Few sites ask for as much chemical variety as this one, on a (2Fe-2S) ferredoxin domain-containing protein from Acidobacteriota. Exposed hydrophobic side chains sit among polar groups and a crowd of lysines. A binder has to cover the greasy parts without leaving nearby charges and hydrogen-bonding groups buried and unpartnered.

The target: MSKLRKLSAHVLVCNHITCLRRGGKASAKTLKRALKDRDLSAQVLVTKVKCLDQCGRGPVMVVYPDGVWYGGVDEETARAIVREHLEEGHAVEKRVLHDMRDGEKK

The starting design, an 87-residue helical minibinder: SSVSSDELDRMLDALLDMLDEVQAYLQRNRKLSPGEKERIRELLYLMREFVQEMKREVKTGEDNEDDIEDIQFLREQIEELLEEVRS

This is the structural model for those sequences.
Amino acid sequence: MSKLRKLSAHVLVCNHITCLRRGGKASAKTLKRALKDRDLSAQVLVTKVKCLDQCGRGPVMVVYPDGVWYGGVDEETARAIVREHLEEGHAVEKRVLHDMRDGEKK
Amino acid sequence: SSVSSDELDRMLDALLDMLDEVQAYLQRNRKLSPGEKERIRELLYLMREFVQEMKREVKTGEDNEDDIEDIQFLREQIEELLEEVRS
């Protein structure tokens, strides 16, 4: 499938009510719009999921394959994730809850 | 994929009916602790507020691209609460 061949990232977006009430619906919409505006919609799949078990620190988004978990993702942060992480390759460090790659350095 | 605003509003009303059902079972439940009941009451409050916000957005014609998906996710969360209060 040529669509899969183009994918470079997969963003999971928490859709639990506690994330939605903290602005997660707006943040998810902004993420998708930013991907479209930067012509990244073919390379980045966005999937809404029921719960990522971190909703006290929401809104939560996770970027794969890097394994970077973000919390407090407001619209500005969503735009930064697209520009800095997905396009330029640098995590938005201020909002990182966990980077799964840190455990691989042993 | 395309759903009228009237149909979305009916879907949201169905969620309110489910929330009423959860509330009714919660009031009669004798197995959950007071802390568990309070957690569920807080979730019900948030869910009602979110449904009412979505109903306002639907009526004003605001962008609702993801509304069906959001309603389905919320329905699943309400169903989980219903299972919790009925068991």
């Amino acid at each position: 499938m040529s669509k899969l061949r183009k994918l470079s990232a997969h963003v999971l977006v928490c859709n639990h009510i506690t994330c939605l009430r903290r602005g997660g619906k707006a943040s998810a919409k902004t993420l998708k719009r930013a991907l479209k505006d930067r012509d990244l919609s073919a390379q980045v799949l966005v999937t809404k999921v029921k719960c990522l078990d971190q909703c006290g620190r929401g809104p939560v988004m996770v970027v794969y394959p890097d394994g970077v978990w973000y919390g407090g993702v407001d619209e500005e942060t969503a735009r930064a994730i697209v520009r800095e992480h997905l396009e330029e390759g640098h995590a938005v460090e201020k909002r990182v809850l966990h980077d799964m790659r840190d455990g691989e350095k042993k | 994929s395309s759903v009228s605003s009237d149909e979305l509003d009916r879907m949201l009303d169905a969620l309110l009916d489910m929330l009423d059902e959860v509330q009714a079972y919660l009031q009669r439940n004798r197995k959950l602790s007071p802390g568990e009941k309070e957690r569920i009451r807080e979730l019900l409050y948030l869910m009602r507020e979110f449904v009412q916000e979505m109903k306002r957005e639907v009526k004003t014609g605001e962008d609702n691209e993801d509304d069906i998906e959001d309603i389905q996710f919320l329905r699943e969360q309400i169903e989980e609460l219903l299972e919790e209060v009925r068991s």

All structures and binding changes here come from a computer model's assessment of each interface, not from measurement. The binder faces the target with its second and third helices. Mutations are always in the binder, and each variant is built on, and compared with, the best design so far.

## Variant 1: F50Y

F50, on helix 2, rests against the target's I17, L20 and K25. Introducing F50Y has essentially no effect on predicted binding, and it is not kept. Tyrosine meets the same residues, so the added hydroxyl seems to be tolerated without contributing much.

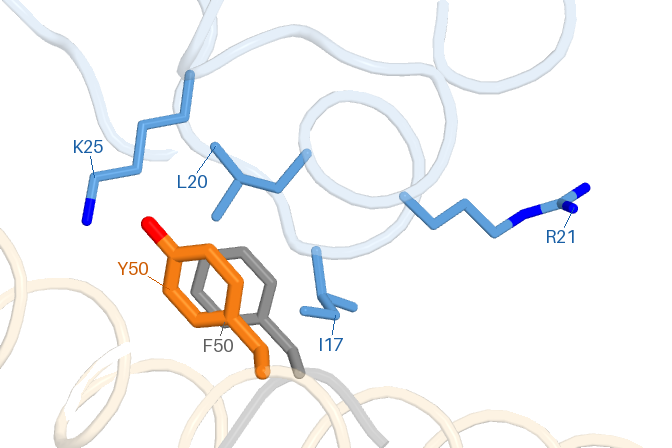
F50Y beside target I17, L20, R21 and K25, with the old side chain gray, the new one orange and the target's residues blue. In every panel, a dashed line is a polar contact in that particular model; the text goes by what most predictions agree on, which may be fewer bonds.

## Variant 2: L16Y/L43Y/F50Y/E80D

F50Y returns with mutations at L16, which has no steady target contact, L43, which grazes the target's I17 and T18, and E80, which pairs with its K50. The predicted call is enhanced binding, and all four carry forward.

Y43 lies across target H16, I17 and T18, D80 keeps the salt bridge, and Y16 stays out of the interface. The broader coverage from Y43 is a plausible cause, though this variant cannot isolate it.

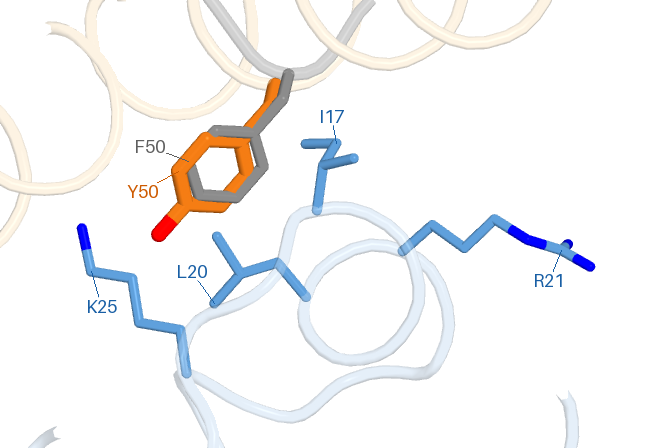
F50Y with target I17, L20, R21 and K25.

## Variant 3: E62W/D66A/F73W/L74F

Loop residue E62 has no lasting contact. On helix 3, D66 pairs with target K32 and K48, F73 covers N15 and the K48–K50 stretch, and L74 brushes I17. As a result of these mutations, much predicted affinity is lost. The model cannot place the binder reliably; removing an acid while crowding the interface with larger rings may be too much.

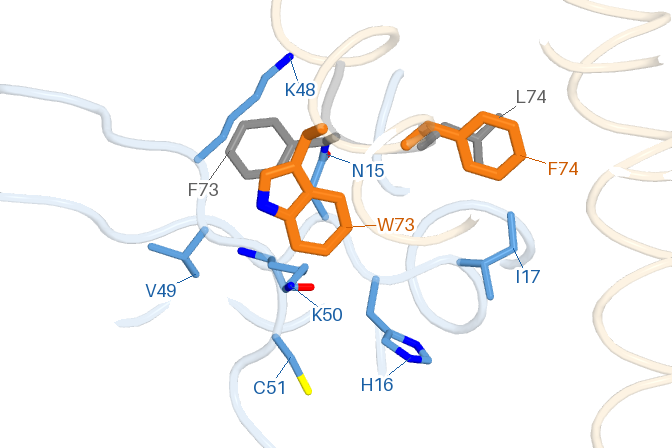
F73W and L74F, overlaid on the earlier pose, near target N15, H16, I17 and K48 through C51.

## Variant 4: N64M/D70K

N64, in a loop, skims the target's K25 and K29, while D70 on helix 3 bridges its K25 and K48. This pair presumably makes the binder far inferior to the best design so far. No dependable pose emerges. Putting a positive charge between target lysines is the likelier problem, although N64M is not tested separately.

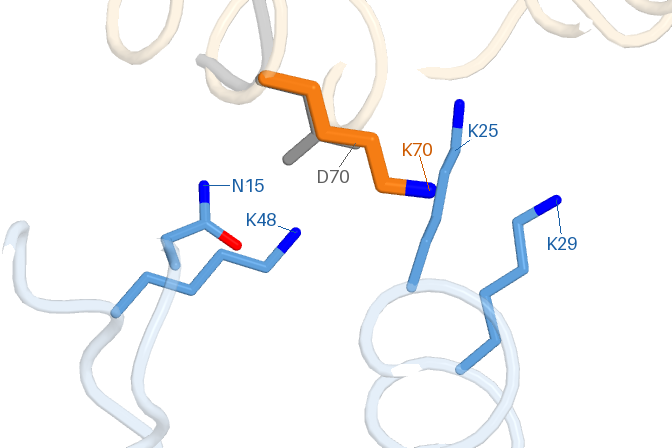
D70K, overlaid on the earlier pose, among target N15, K25, K29 and K48.

## Variant 5: Y43R

Y43 on helix 2 covers the target's H16, I17 and T18. The Y43R variant is predicted to perform worse than the best design so far. Arginine only grazes H16, and a new salt bridge from binder E49 to target R21 does not compensate. This patch appears to suit a broad ring better than a flexible, charged chain.

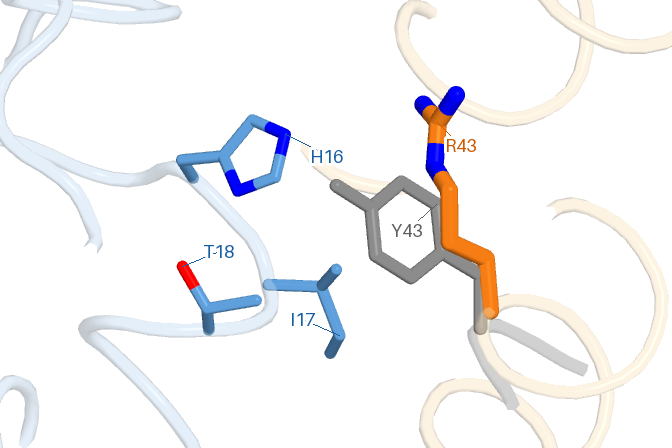
Y43R next to target H16, I17 and T18.

## Variant 6: L46E

L46, a turn further along, leans on the target's R21. Introducing L46E leaves modelled binding about the same, so leucine stays. Glutamate still lies against R21 but forms no salt bridge, a reminder that neighboring opposite charges need not pair.

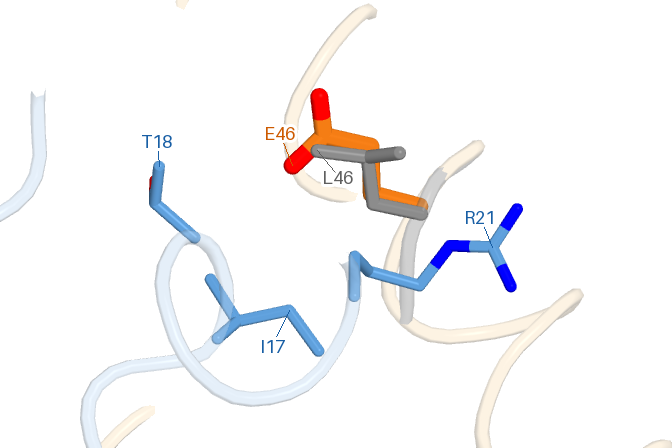
L46E with target I17, T18 and R21.

## Variant 7: L46F/F73M

L46 contacts target R21, and F73 sits over target N15, K48, V49 and K50. The predicted call for this pair is greatly enhanced binding, and both mutations carry forward.

F46 reaches I17 as well as R21, while M73 keeps the old ring's partners. The new ring may bury more hydrophobic surface, and flexible methionine may fit the target's strand more comfortably. Either or both could be responsible.

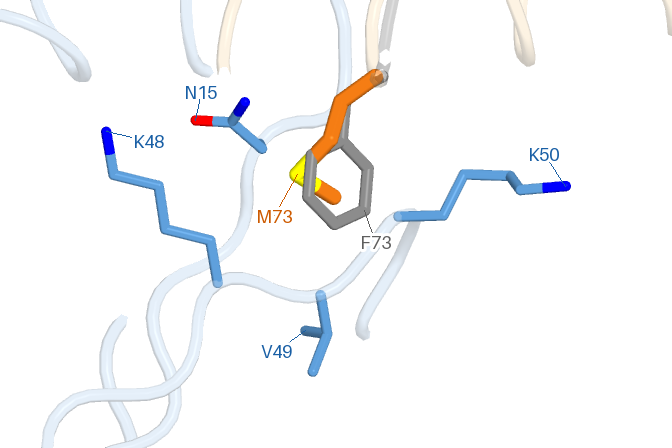
F73M against target N15, K48, V49 and K50.

## Variant 8: Q77H

Q77 on helix 3 hydrogen-bonds to the target backbone at N15 and I17 and lies against H16 and K50. With Q77H, a great deal of predicted affinity is lost.

Histidine keeps the bond to N15 but not to I17, and binder Y43 and Y50 lose contact with target H16 and I17, respectively. Glutamine's amide can donate and accept hydrogen bonds at the end of a flexible arm, probably in a geometry that a ring cannot copy.

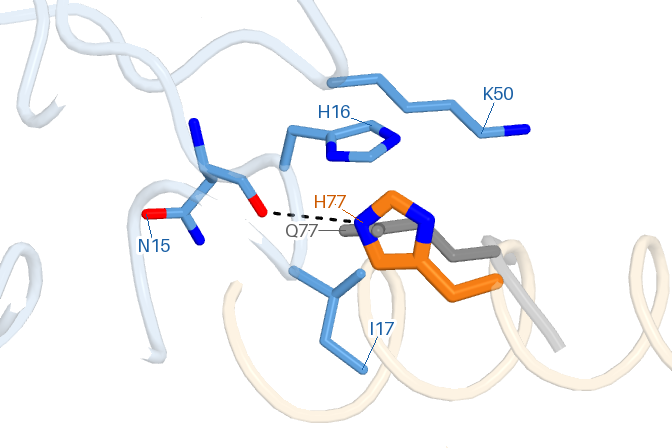
Q77H near target N15, H16, I17 and K50.

## Variant 9: Y50V/Q77H

Here the swap at backbone-binding Q77 joins one at Y50, which covers target I17, L20 and K25. Together they presumably leave the binder far inferior to the best design so far. It docks differently, with V50 on target T47 and H77 on A9 and H10. Q77H is damaging alone, so valine's share is unclear.

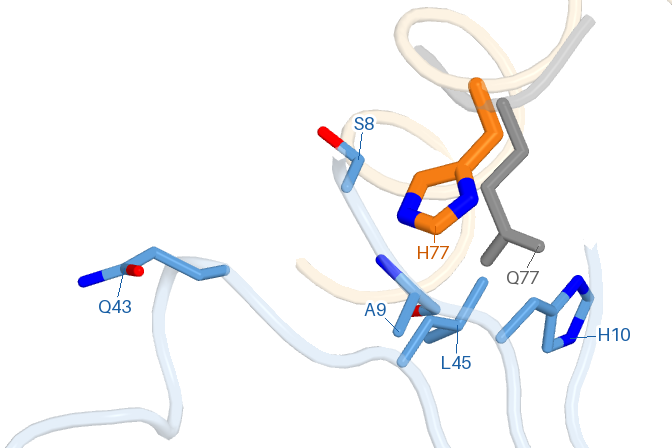
Q77H, with the old binder overlaid on the new pose, near target S8, A9, H10, Q43 and L45.

## Variant 10: E65Y/D67G/D70R/Q77I

E65 brushes target K36, D67 and D70 pair with K25 and K48, and Q77 holds the target backbone. This variant is expected to perform far worse than the best design so far. The pose shifts, I77 only grazes target H10, and the other new residues find no steady partner. Losing salt bridges and backbone hydrogen bonds together likely removes what positions helix 3.

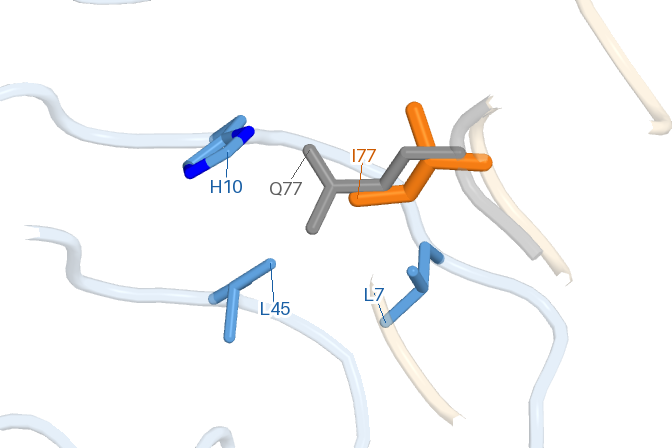
Q77I, with the old binder overlaid on the new pose, near target L7, H10 and L45.

## Variant 11: E69W/D80Y

On helix 3, E69 rests against target K48 and D80 pairs with target K50. Introducing these aromatics severely impairs predicted binding, leaving no reliable pose. Bulky rings may be poor replacements for acids facing this lysine-rich strand.

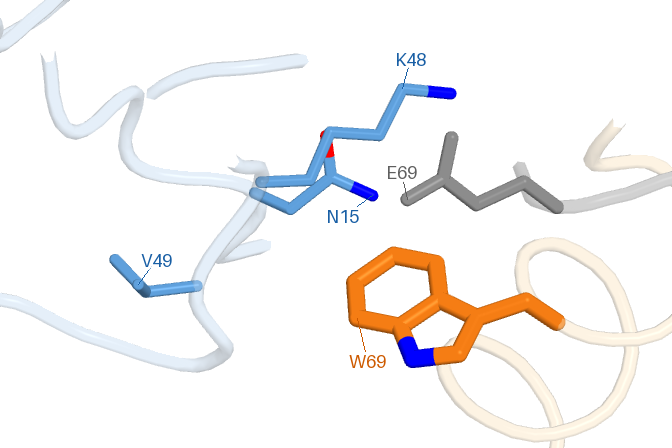
E69W beside target N15, K48 and V49.

## Variant 12: F46P/Y50L

F46 touches target I17 and R21, and Y50 touches I17, L20 and K25. The predicted call is little change in binding, and neither mutation is kept.

P46 retains both partners, L50 contacts only L20, and binder D70 regains a hydrogen bond to target N15. Neither ring appears indispensable. Proline usually strains a helix, so this tolerance deserves caution.

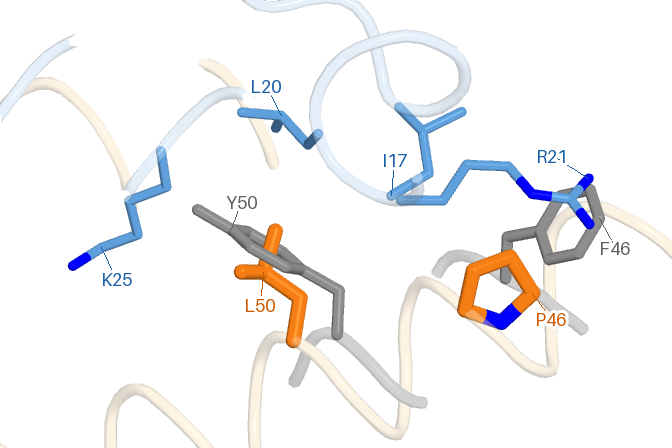
Y50L and F46P with target I17, L20, R21 and K25.

## Variant 13: E57L/D63S/M73F/L74A

E57 pairs with target K25, loop residue D63 engages K29 and R33, M73 covers N15 and the strand, and L74 skims I17. As a result of the four mutations, predicted affinity falls steeply and no convincing pose remains. Losing the acids could explain it, as could undoing F73M.

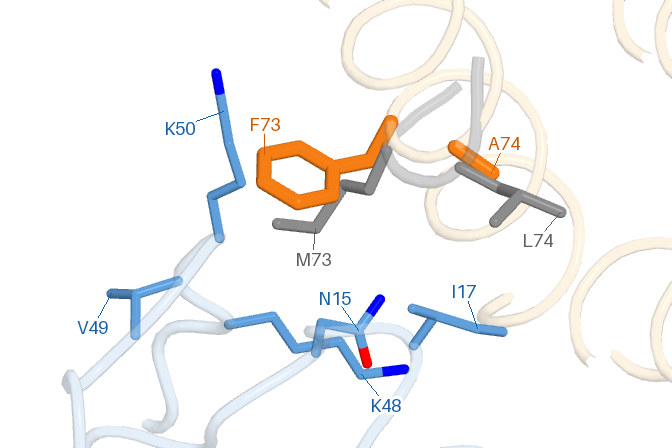
M73F and L74A, overlaid on the earlier pose, near target N15, I17, K48, V49 and K50.

## Variant 14: M54F

M54 on helix 2 only just reaches the target's K25. M54F presumably makes the binder superior to the best design so far, and it carries forward.

Phenylalanine settles against K25, and binder D70 hydrogen-bonds to target N15 again. Lysine has a long hydrocarbon stem beneath its charge, and covering that stem more fully probably helps.

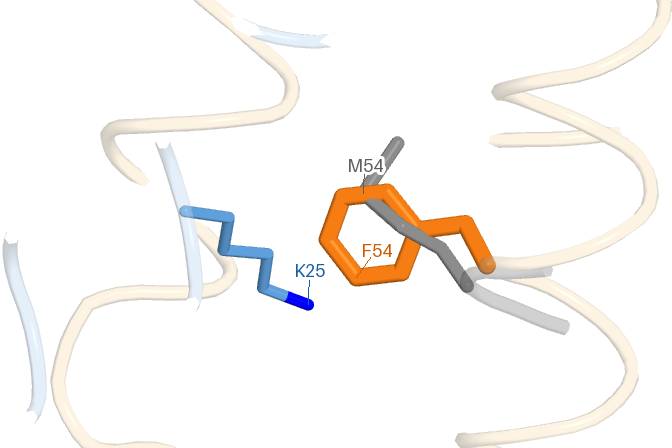
M54F beside target K25.

## Variant 15: Y43F/F46L/M73Y/Q77L

Y43 and F46 flank target I17, M73 lies on the strand, and Q77 bonds to the backbone at N15 and I17. The variant is predicted to perform far worse than the best design so far, with no trustworthy pose. Leucine's side chain cannot make glutamine's hydrogen bonds, which makes Q77L a strong suspect, though the others may contribute.

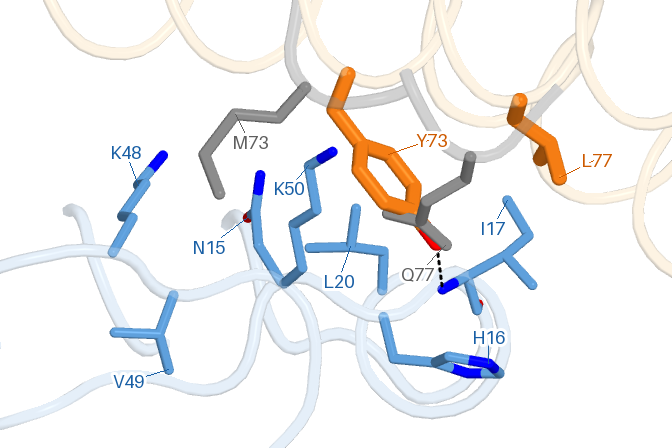
M73Y and Q77L among target N15, H16, I17, L20 and K48 through K50.

## Variant 16: Y43T/F46H/E65L/D80E

Y43 covers target H16 through T18, F46 meets I17 and R21, E65 grazes K32, and D80 pairs with K50. Introducing this set impairs modelled binding.

T43 hardly reaches I17, and H46 hydrogen-bonds to R21 but leaves I17. L65 has no steady partner, while E80 keeps the salt bridge. Thinner coverage around I17 is the likely cost.

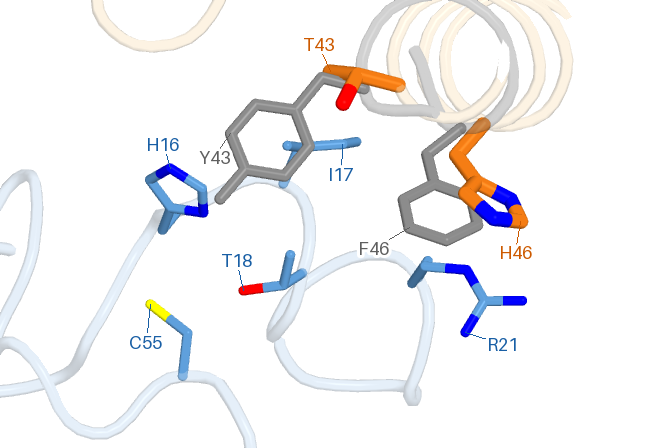
Y43T and F46H near target H16, I17, T18, R21 and C55.

## Variant 17: E57K/E69A/D70N/E76D

E57 pairs with target K25, E69 leans on K48, D70 bonds to N15 and K48, and E76 brushes K50. The predicted call is sharply reduced binding. The binder adopts another pose, with N70 against target L45 and the other new residues making no lasting contact. Stripping so much negative charge presumably weakens its attraction to the lysines.

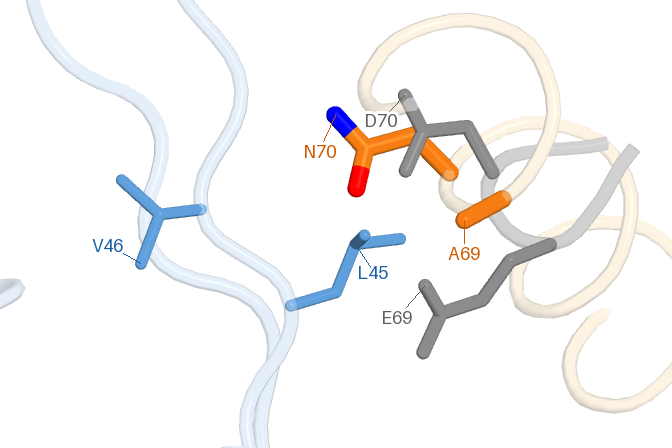
D70N and E69A, with the old binder overlaid on the new pose, near target L45 and V46.

## Variant 18: F54L/D80Q

F54 lies against target K25, and D80 pairs with target K50. With these mutations, predicted affinity is neither appreciably gained nor lost, and they are not kept.

Leucine still covers K25, suggesting that an aromatic ring is optional. Q80 gives up the salt bridge, which may be dispensable or offset by new pairings of binder E57 with target K29 and D66 with K25.

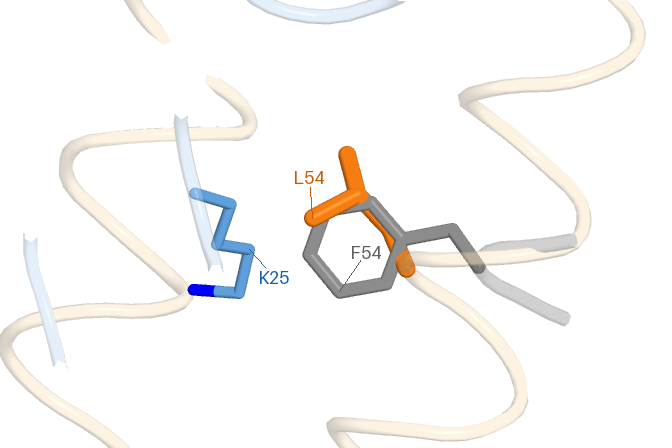
F54L beside target K25.

## Variant 19: E42G

E42 on helix 2 has no steady contact with the target. E42G presumably makes the binder far inferior to the best design so far. Glycine makes no contact either, so the interface offers no explanation. It might loosen the helix next to Y43, though the tolerance of proline at 46 makes that uncertain.

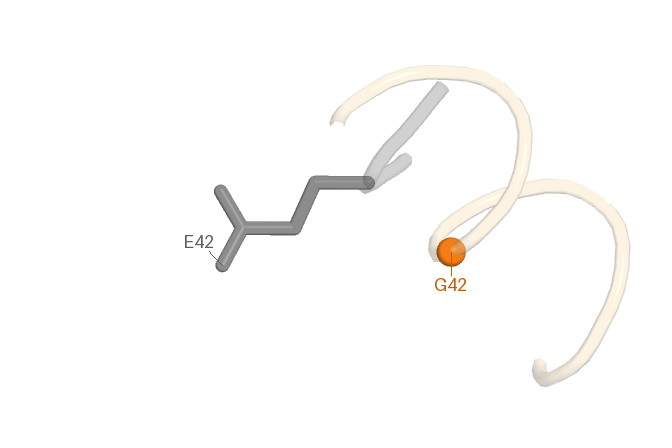
E42G, with no target residue close enough to draw.

## What this target wants

The best design overall is variant 14, carrying L16Y/L43Y/L46F/F50Y/M54F/F73M/E80D. Its interface is modelled with confidence, and it is predicted to bind far better than the start.

Its sequence: SSVSSDELDRMLDALYDMLDEVQAYLQRNRKLSPGEKERIREYLYFMREYVQEFKREVKTGEDNEDDIEDIQMLREQIEDLLEEVRS

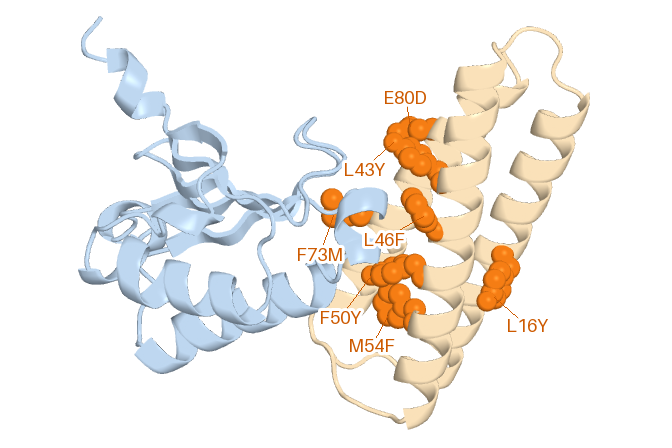
The final complex, with the target pale blue, the binder pale orange and side chains that differ from the start as orange spheres.

On binder helix 2, the predictions favor hydrophobic coverage of target I17 and its neighbors by positions 43, 46, 47 and 50. Tyrosine suits 43, while 46 and 50 are more forgiving. At 54, phenylalanine, or apparently leucine, suits the stem of target K25.

On helix 3, they favor glutamine at 77 for its hydrogen bonds to the target backbone, and methionine at 73, although its benefit is only seen alongside L46F. They also favor acids facing the target's lysines at binder positions 57, 66, 67, 69 and especially 70, on evidence from combined mutations. The acid at 80 seems more negotiable.

The changes to avoid, by these predictions, are replacing Q77, neutralizing or reversing several acids, loading helix 3 with bulky rings, putting a small or positively charged residue at 43, and placing glycine at 42.